# Nanobody substitutions against lactoylglutathione lyase

Target, lactoylglutathione lyase (possibly a single domain): MKPFLEHLNITSTDVDETIRFLLTAMPEFKIRGEGGGEKAQRWVHVGTDESYLCIEDRGATKKGPHKPYVHPGMNHMGFVVSDAKALAKRMKNAGYKQGATYIDHPHRHRYYFLDHDENEYEFIQYFSEKPKERNEY

Starting nanobody (both chains numbered sequentially): EVQLVESGGGLVQPGGSLRLSCTASGMKSGLNFRGWYRQAPGNQRELAATINNYGRPTYADSVKGRFTISRDKNTVYLQMNSLKPEDTAVYYCHLLLVRLNEPSEDYWGQGTQVTVSS

Backbone model:
Amino acid sequence: MKPFLEHLNITSTDVDETIRFLLTAMPEFKIRGEGGGEKAQRWVHVGTDESYLCIEDRGATKKGPHKPYVHPGMNHMGFVVSDAKALAKRMKNAGYKQGATYIDHPHRHRYYFLDHDENEYEFIQYFSEKPKERNEY
Amino acid sequence: EVQLVESGGGLVQPGGSLRLSCTASGMKSGLNFRGWYRQAPGNQRELAATINNYGRPTYADSVKGRFTISRDKNTVYLQMNSLKPEDTAVYYCHLLLVRLNEPSEDYWGQGTQVTVSS
Repeated sequence: MKPFLEHLNITSTDVDETIRFLLTAMPEFKIRGEGGGEKAQRWVHVGTDESYLCIEDRGATKKGPHKPYVHPGMNHMGFVVSDAKALAKRMKNAGYKQGATYIDHPHRHRYYFLDHDENEYEFIQYFSEKPKERNEY
Repeated sequence: EVQLVESGGGLVQPGGSLRLSCTASGMKSGLNFRGWYRQAPGNQRELAATINNYGRPTYADSVKGRFTISRDKNTVYLQMNSLKPEDTAVYYCHLLLVRLNEPSEDYWGQGTQVTVSS
């Protein structure tokens, strides 16, 4: 078995709102597990059978000081999707803040959105199955 | 089968108030987000407000401070105050239902017209 990125673990100020973000963007995702109490340390796994985001309530009510692309740490999370344009329309209609959009590449389109905690997500649609074309810069 | 029935639309003068109601029948247990999208002529349908089954609301920036979403049992209410002509739209009740190990489900009402005009 080759190593692969199985999950990320993030803290959210509102776990349910993060779930709404993820499932609005990627209706193919499911809650695959959940646990913890109603007050704090609730956790939810949202994804597929193979990979997921773990979303935790740690009692935070505000986003922390980390700024993507400024401070060391995570800048964005990337997801491959089957129809990035339709995804972007759903996300805009649901009121989510849109980031950058890159649709000039011959073999991929990329759309960025922010959740309520200002975490940035990249949604990528590829138009080739060939690694040379998918990875072309 | 989940069904959503909206009511409370109508014609009102600028600065007036309306209260929309949406009653759900056939609800399944699980995490749910119920609320309102609106669509003005020539525009895309956009979120106005949503509330989850624990009472936590989310509002579009354009309605914050003027609209209040609330819920009681199977009914969700949108209190719309200080209405502006820009609020004129068809308002659709919406449900996003999320259950463990199931695909999420979206349900929509048929819409109710809100017109803000002198």

All structures and outcomes here were computed, and none was measured experimentally.

## Arginine 56 to lysine

With arginine 56 changed to lysine, the binder's predicted hold loosened. Both versions of this CDR2 residue packed against target Asp14 and formed a salt bridge with it, so the contacts did not explain the loss. Arg56 stayed.

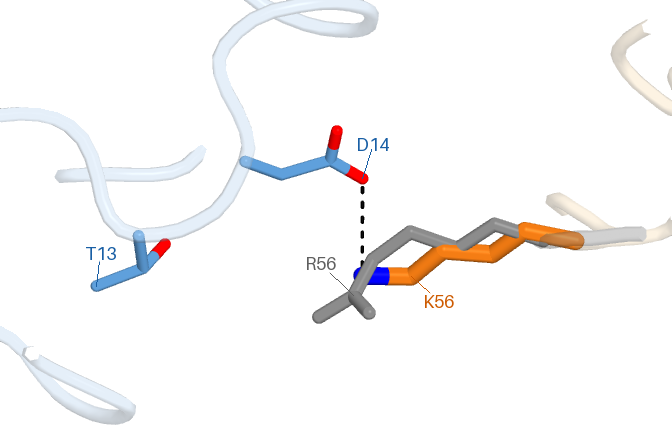
Arginine 56 (gray) to lysine (orange), with target Thr13 and Asp14 (blue). Only one of the repeated predictions is pictured each time, with dashes for its possible hydrogen bonds; the description keeps to bonds found in a majority of the models.

## Leucine 31 to serine

The computed outcome of leucine 31 to serine was a large loss of binding. In CDR1, Leu31 had rested against target Asp16 and Ile19, whereas the mutant could not be placed reliably. Serine was probably too small and polar to cover Ile19.

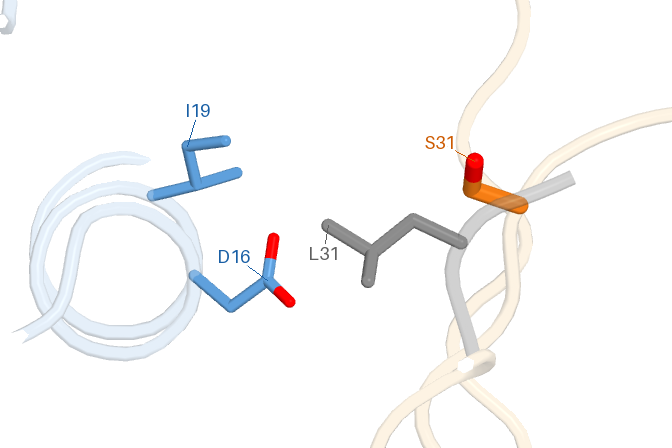
Leucine 31 to serine, with target Asp16 and Ile19.

## Phenylalanine 33 to leucine, arginine 56 to lysine, threonine 58 to serine, leucine 100 to serine

Edited this way, the binder was expected to bind far less strongly, and its position became uncertain. Binder Phe33 had packed against target Asp16 and Arg20, and binder Leu100 against the target's Ile31, Arg32 and Gly33. Shrinking both may have cost packing, though no substitution could be singled out.

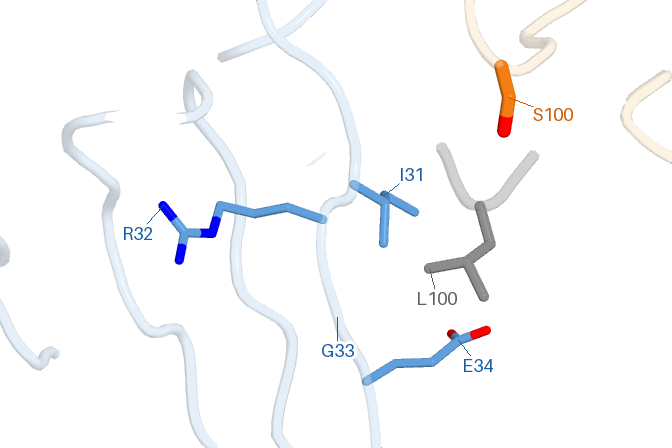
Leucine 100 to serine, overlaid on the earlier pose, with target Ile31 through Glu34.

## Tyrosine 54 to methionine, leucine 96 to arginine, serine 104 to glycine

This mutant plausibly bound far worse, according to the model, which found no dependable arrangement. All three original residues had only grazed the target. Binder Leu96 lay near target Arg20, so an arginine there may have been repelled.

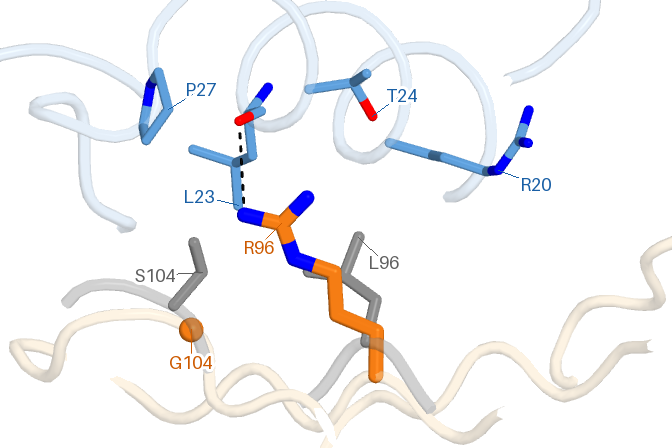
Leucine 96 to arginine and serine 104 to glycine, with target Arg20, Leu23, Thr24 and Pro27.

## Leucine 31 to arginine

With leucine 31 changed to arginine, the modelled hold loosened sharply. The arginine left target Asp16 and Ile19 and formed a salt bridge with target Glu34, close to the target's positively charged Arg42. Repulsion and lost packing apparently outweighed both the bridge and new contacts from binder Phe33 and Asn52.

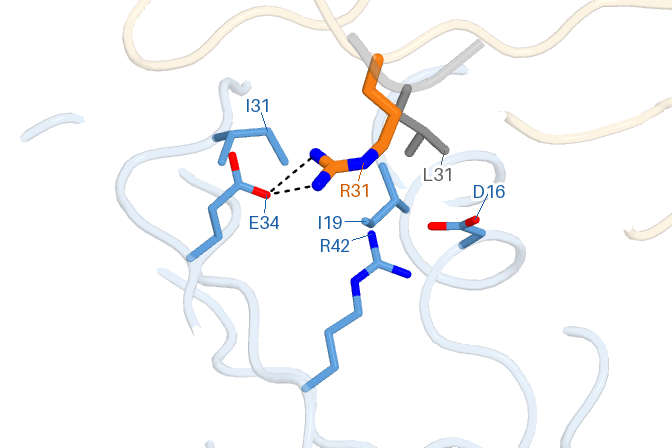
Leucine 31 to arginine, with target Asp16, Ile19, Glu34 and Arg42.

## Phenylalanine 33 to arginine, tyrosine 54 to glutamate, serine 104 to aspartate

The predicted outcome was a large loss of binding, with no trustworthy placement. In the earlier pose, binder Arg33 would have faced target Arg20, and binder Glu54 target Asp16. Either pairing of like charges could have contributed.

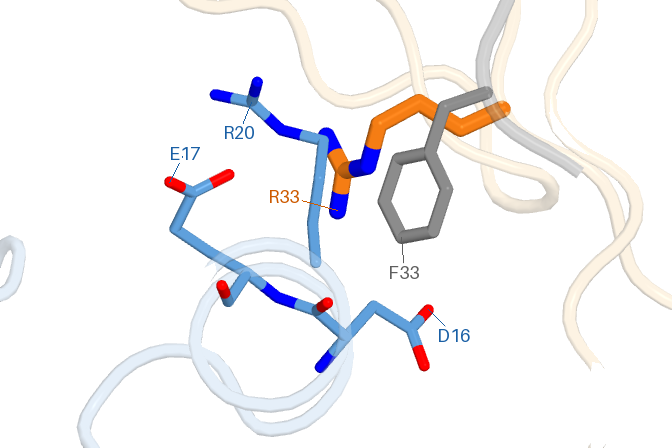
Phenylalanine 33 to arginine, overlaid on the earlier pose, with target Asp16, Glu17 and Arg20.

## Phenylalanine 33 to leucine, threonine 50 to valine, leucine 96 to tyrosine, leucine 100 to valine

So edited, the binder was predicted to bind much less strongly. Its Leu33 kept target Arg20 but lost Asp16, its Val50 drew back from Arg20, and its Tyr96 only brushed the target. Binder Val100 kept target Ile31 but traded Arg32 and Gly33 for Glu34. Thinner packing overall was a likely cause.

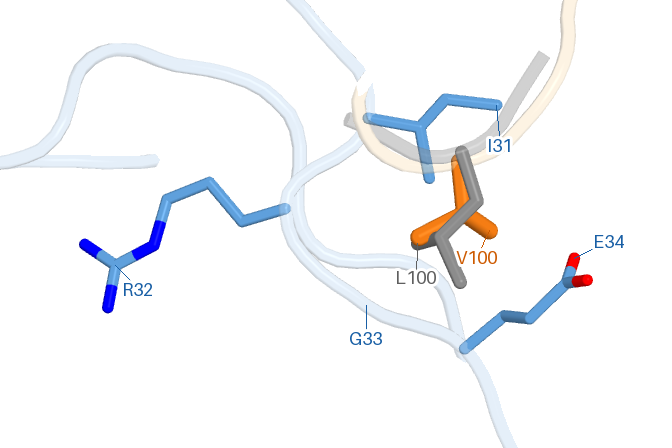
Leucine 100 to valine, with target Ile31 through Glu34.

## Threonine 58 to asparagine, asparagine 101 to glycine, serine 104 to leucine

The model suggested much worse binding for this mutant. Binder Gly101 preserved the backbone hydrogen bond to target Ile31, and binder Leu104 added packing on target Leu23 and Pro27. Only a faint contact between binder position 58 and target Arg20 disappeared, leaving the drop largely unexplained.

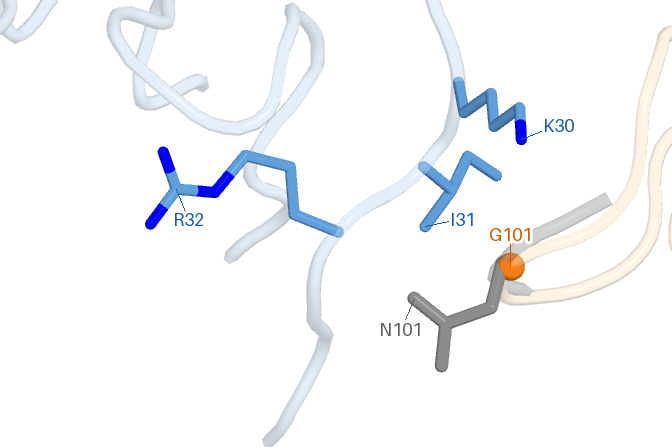
Asparagine 101 to glycine, with target Lys30, Ile31 and Arg32.

## Asparagine 101 to threonine

With asparagine 101 changed to threonine, the computed hold loosened. The backbone hydrogen bond to target Ile31 survived, but neighboring binder Leu100 stopped packing against target Arg32. The branched threonine may have shifted CDR3.

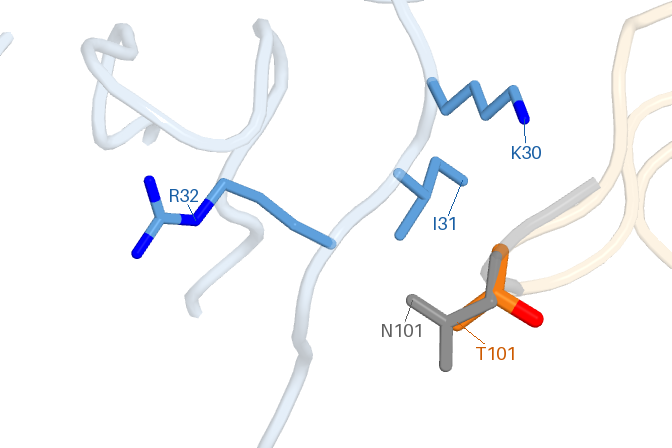
Asparagine 101 to threonine, with target Lys30, Ile31 and Arg32.

## Threonine 58 to serine

The modelled outcome of threonine 58 to serine was a large loss of binding. Binder Thr58 had lightly touched target Glu17 and Arg20, while serine, one methyl group smaller, made no lasting contact. The effect exceeded what such slight contacts would suggest.

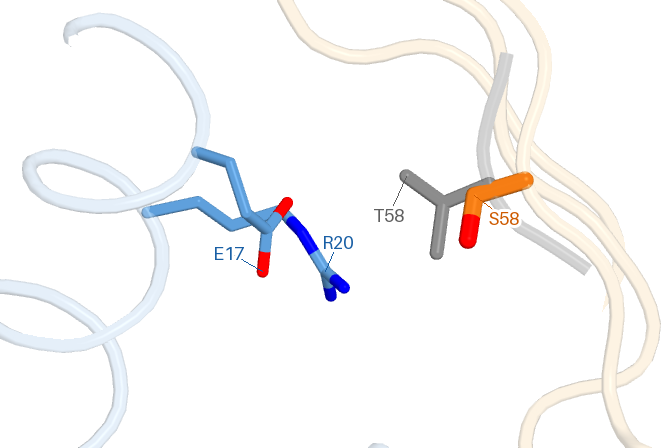
Threonine 58 to serine, with target Glu17 and Arg20.

## Phenylalanine 33 to glutamine, tyrosine 54 to asparagine, valine 98 to methionine, leucine 100 to glycine

Given these substitutions, the binder was expected to bind far less strongly and could not be positioned with confidence. Three packing residues changed together, including binder Val98, which had rested on target Leu23 and Ile31. Losing the Phe33 ring and Leu100 side chain probably removed useful nonpolar surface. The starting nanobody remained the best design so far.

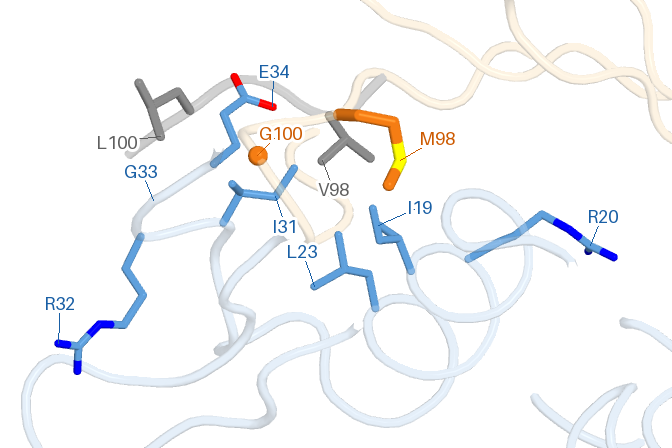
Leucine 100 to glycine and valine 98 to methionine, overlaid on the earlier pose, with target Leu23 and Ile31 through Glu34.

## Arginine 56 to lysine, threonine 58 to isoleucine, proline 103 to asparagine

This mutant plausibly bound better, by prediction, and became the best design so far. Binder Ile58 packed against target Glu17, which threonine had only grazed. Binder Lys56 kept the salt bridge to target Asp14, and binder Asn103, like proline, skimmed target Lys30. Since Lys56 alone had been unfavorable, the gain probably involved the other substitutions.

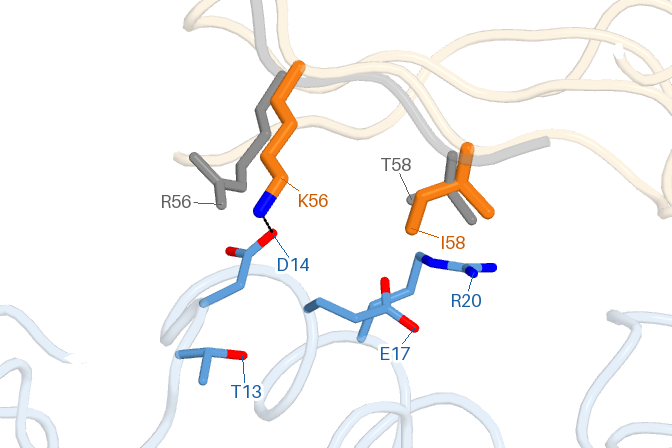
Arginine 56 to lysine and threonine 58 to isoleucine, with target Asp14, Glu17 and Arg20.

## Leucine 31 to proline

With leucine 31 changed to proline, the predicted hold loosened greatly. Proline lost target Asp16 and Ile19 and found no stable replacement contact. Like serine and arginine, it apparently could not reproduce leucine's nonpolar fit, and Leu31 stayed.

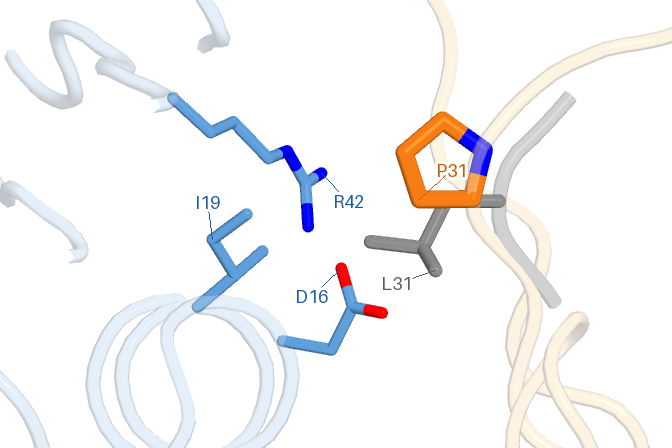
Leucine 31 to proline, with target Asp16, Ile19 and Arg42.

## Leucine 96 to phenylalanine

The computed outcome of leucine 96 to phenylalanine was a gain in binding, and the substitution was kept. Leucine had just reached target Arg20 and Thr24, whereas the ring packed against Arg20 and Leu23. Binder Ser104 also settled against target Leu23. The larger nonpolar side chain probably filled space along this helix, though tyrosine had not packed there in an earlier combination.

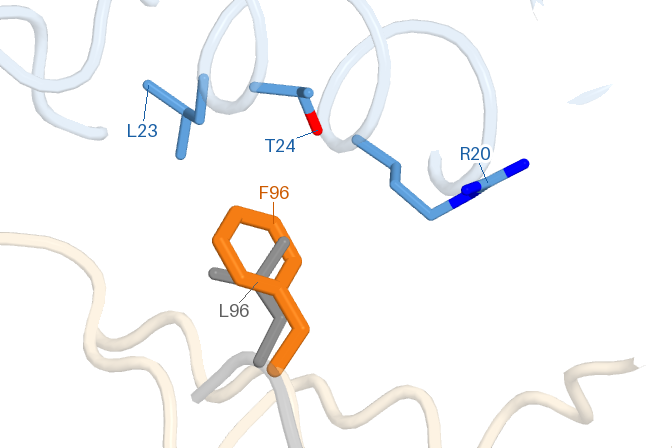
Leucine 96 to phenylalanine, with target Arg20, Leu23 and Thr24.

## Arginine 34 to isoleucine, proline 57 to alanine, valine 98 to isoleucine, aspartate 106 to asparagine

Edited this way, the binder was predicted to bind more strongly, and all four substitutions were carried forward. Binder Ile98 packed against target Ile19, Leu23 and Ile31, as valine had by then. The other three positions made no persistent target contact before or after, and binder Ser104 lost its packing on Leu23. The contacts did not account for the gain.

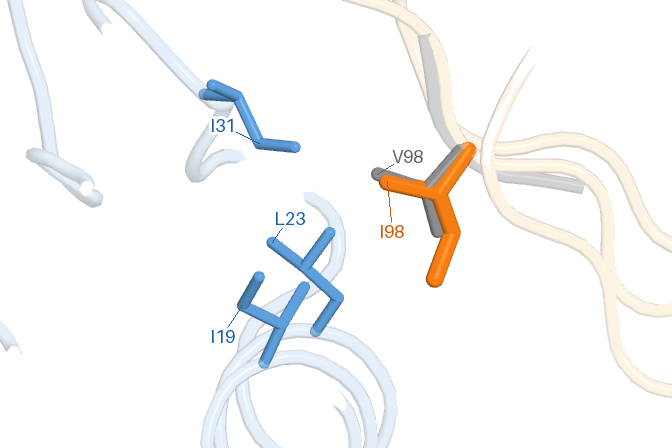
Valine 98 to isoleucine, with target Ile19, Leu23 and Ile31.

## Isoleucine 58 to threonine, isoleucine 98 to valine, asparagine 101 to glycine, asparagine 103 to leucine

In the model, this mutant bound about as well as the best design so far, which was retained. Binder Thr58 made weaker contact with target Glu17, and binder Val98 lost target Ile19. Binder Leu103 gained packing on target Glu28 and Lys30, perhaps compensating, while binder Gly101 kept the backbone hydrogen bond.

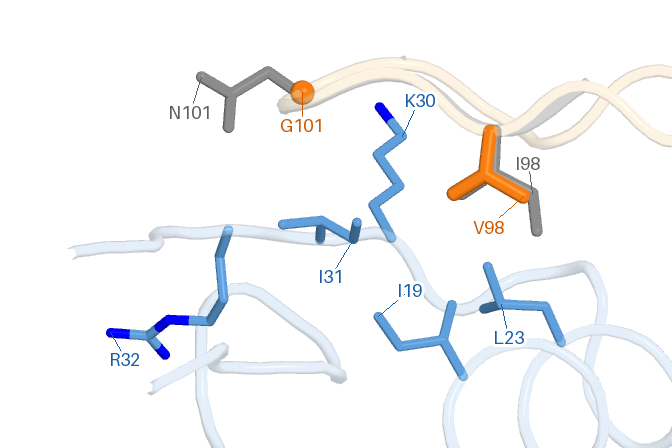
Isoleucine 98 to valine and asparagine 101 to glycine, with target Ile19, Leu23, Lys30 and Ile31.

## Tyrosine 54 to glycine, asparagine 101 to leucine, serine 104 to proline

With these substitutions, the predicted hold was essentially unchanged, and they were not adopted. Binder position 54 lost its packing on target Asp16, while binder Leu101 took over target Arg32 from Leu100. Binder Pro104 packed against target Leu23 and Pro27, and binder Asn103 hydrogen-bonded to the Pro27 backbone. Gains and losses may have cancelled.

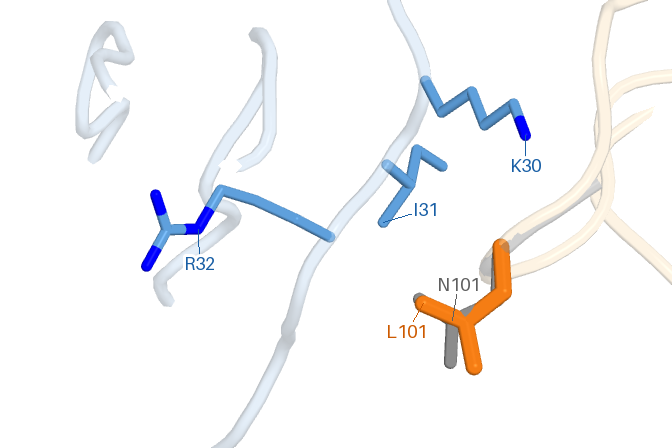
Asparagine 101 to leucine, with target Lys30, Ile31 and Arg32.

## Isoleucine 98 to valine

The modelled outcome of isoleucine 98 to valine was no real change in binding, so Ile98 stayed. Valine lost target Ile19 but kept Leu23 and Ile31. This suggested that the earlier four-substitution gain owed more to positions 34, 57 or 106.

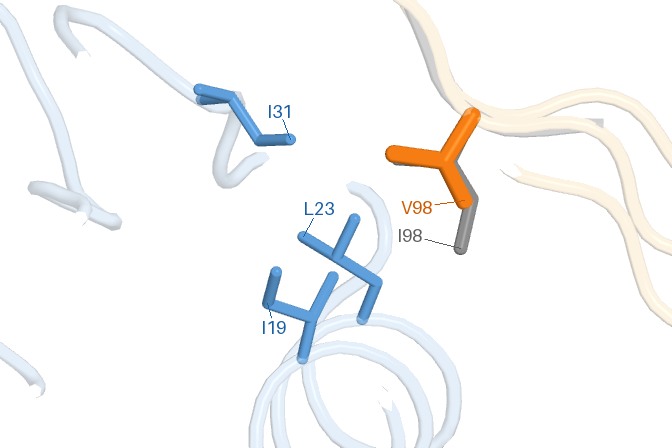
Isoleucine 98 to valine, with target Ile19, Leu23 and Ile31.

## The final design

The best design overall carried Ile34, Lys56, Ala57, Ile58, Phe96, Ile98, Asn103 and Asn106. It had a confidently modelled interface and was predicted to bind far better than the starting nanobody.

Final sequence: EVQLVESGGGLVQPGGSLRLSCTASGMKSGLNFIGWYRQAPGNQRELAATINNYGKAIYADSVKGRFTISRDKNTVYLQMNSLKPEDTAVYYCHLFLIRLNENSENYWGQGTQVTVSS

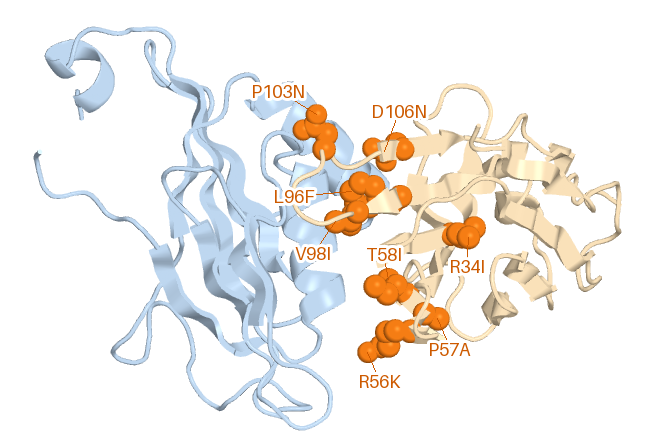
The final complex, with the target pale blue, the binder pale orange and substituted side chains as orange spheres.

## What the target wants from a binder

The predictions favored nonpolar packing along the target's Asp16–Thr24 helix and the strand beginning near Ile31. On the binder, that meant leucine at 31 against target Ile19, phenylalanine at 96 against Arg20 and Leu23, and valine or isoleucine at 98 against Leu23 and Ile31. Binder Phe33 and Leu100 also appeared worth keeping, although they were only changed in combinations. Isoleucine or threonine suited binder position 58, beside target Glu17.

Polar contacts completed the modelled interface. A positive side chain at binder position 56 paired with target Asp14, with arginine preferred in the only direct comparison. The backbone of binder position 101 bonded to target Ile31 with every side chain tried. The binder's framework, left unedited, met target Lys89, Asn93 and Ala94.

The predictions disfavored serine, proline or arginine at binder position 31, serine at 58 and threonine at 101. More tentatively, they argued against shrinking Phe33 or Leu100, or placing like charges beside target Asp16, Arg20 or Arg42.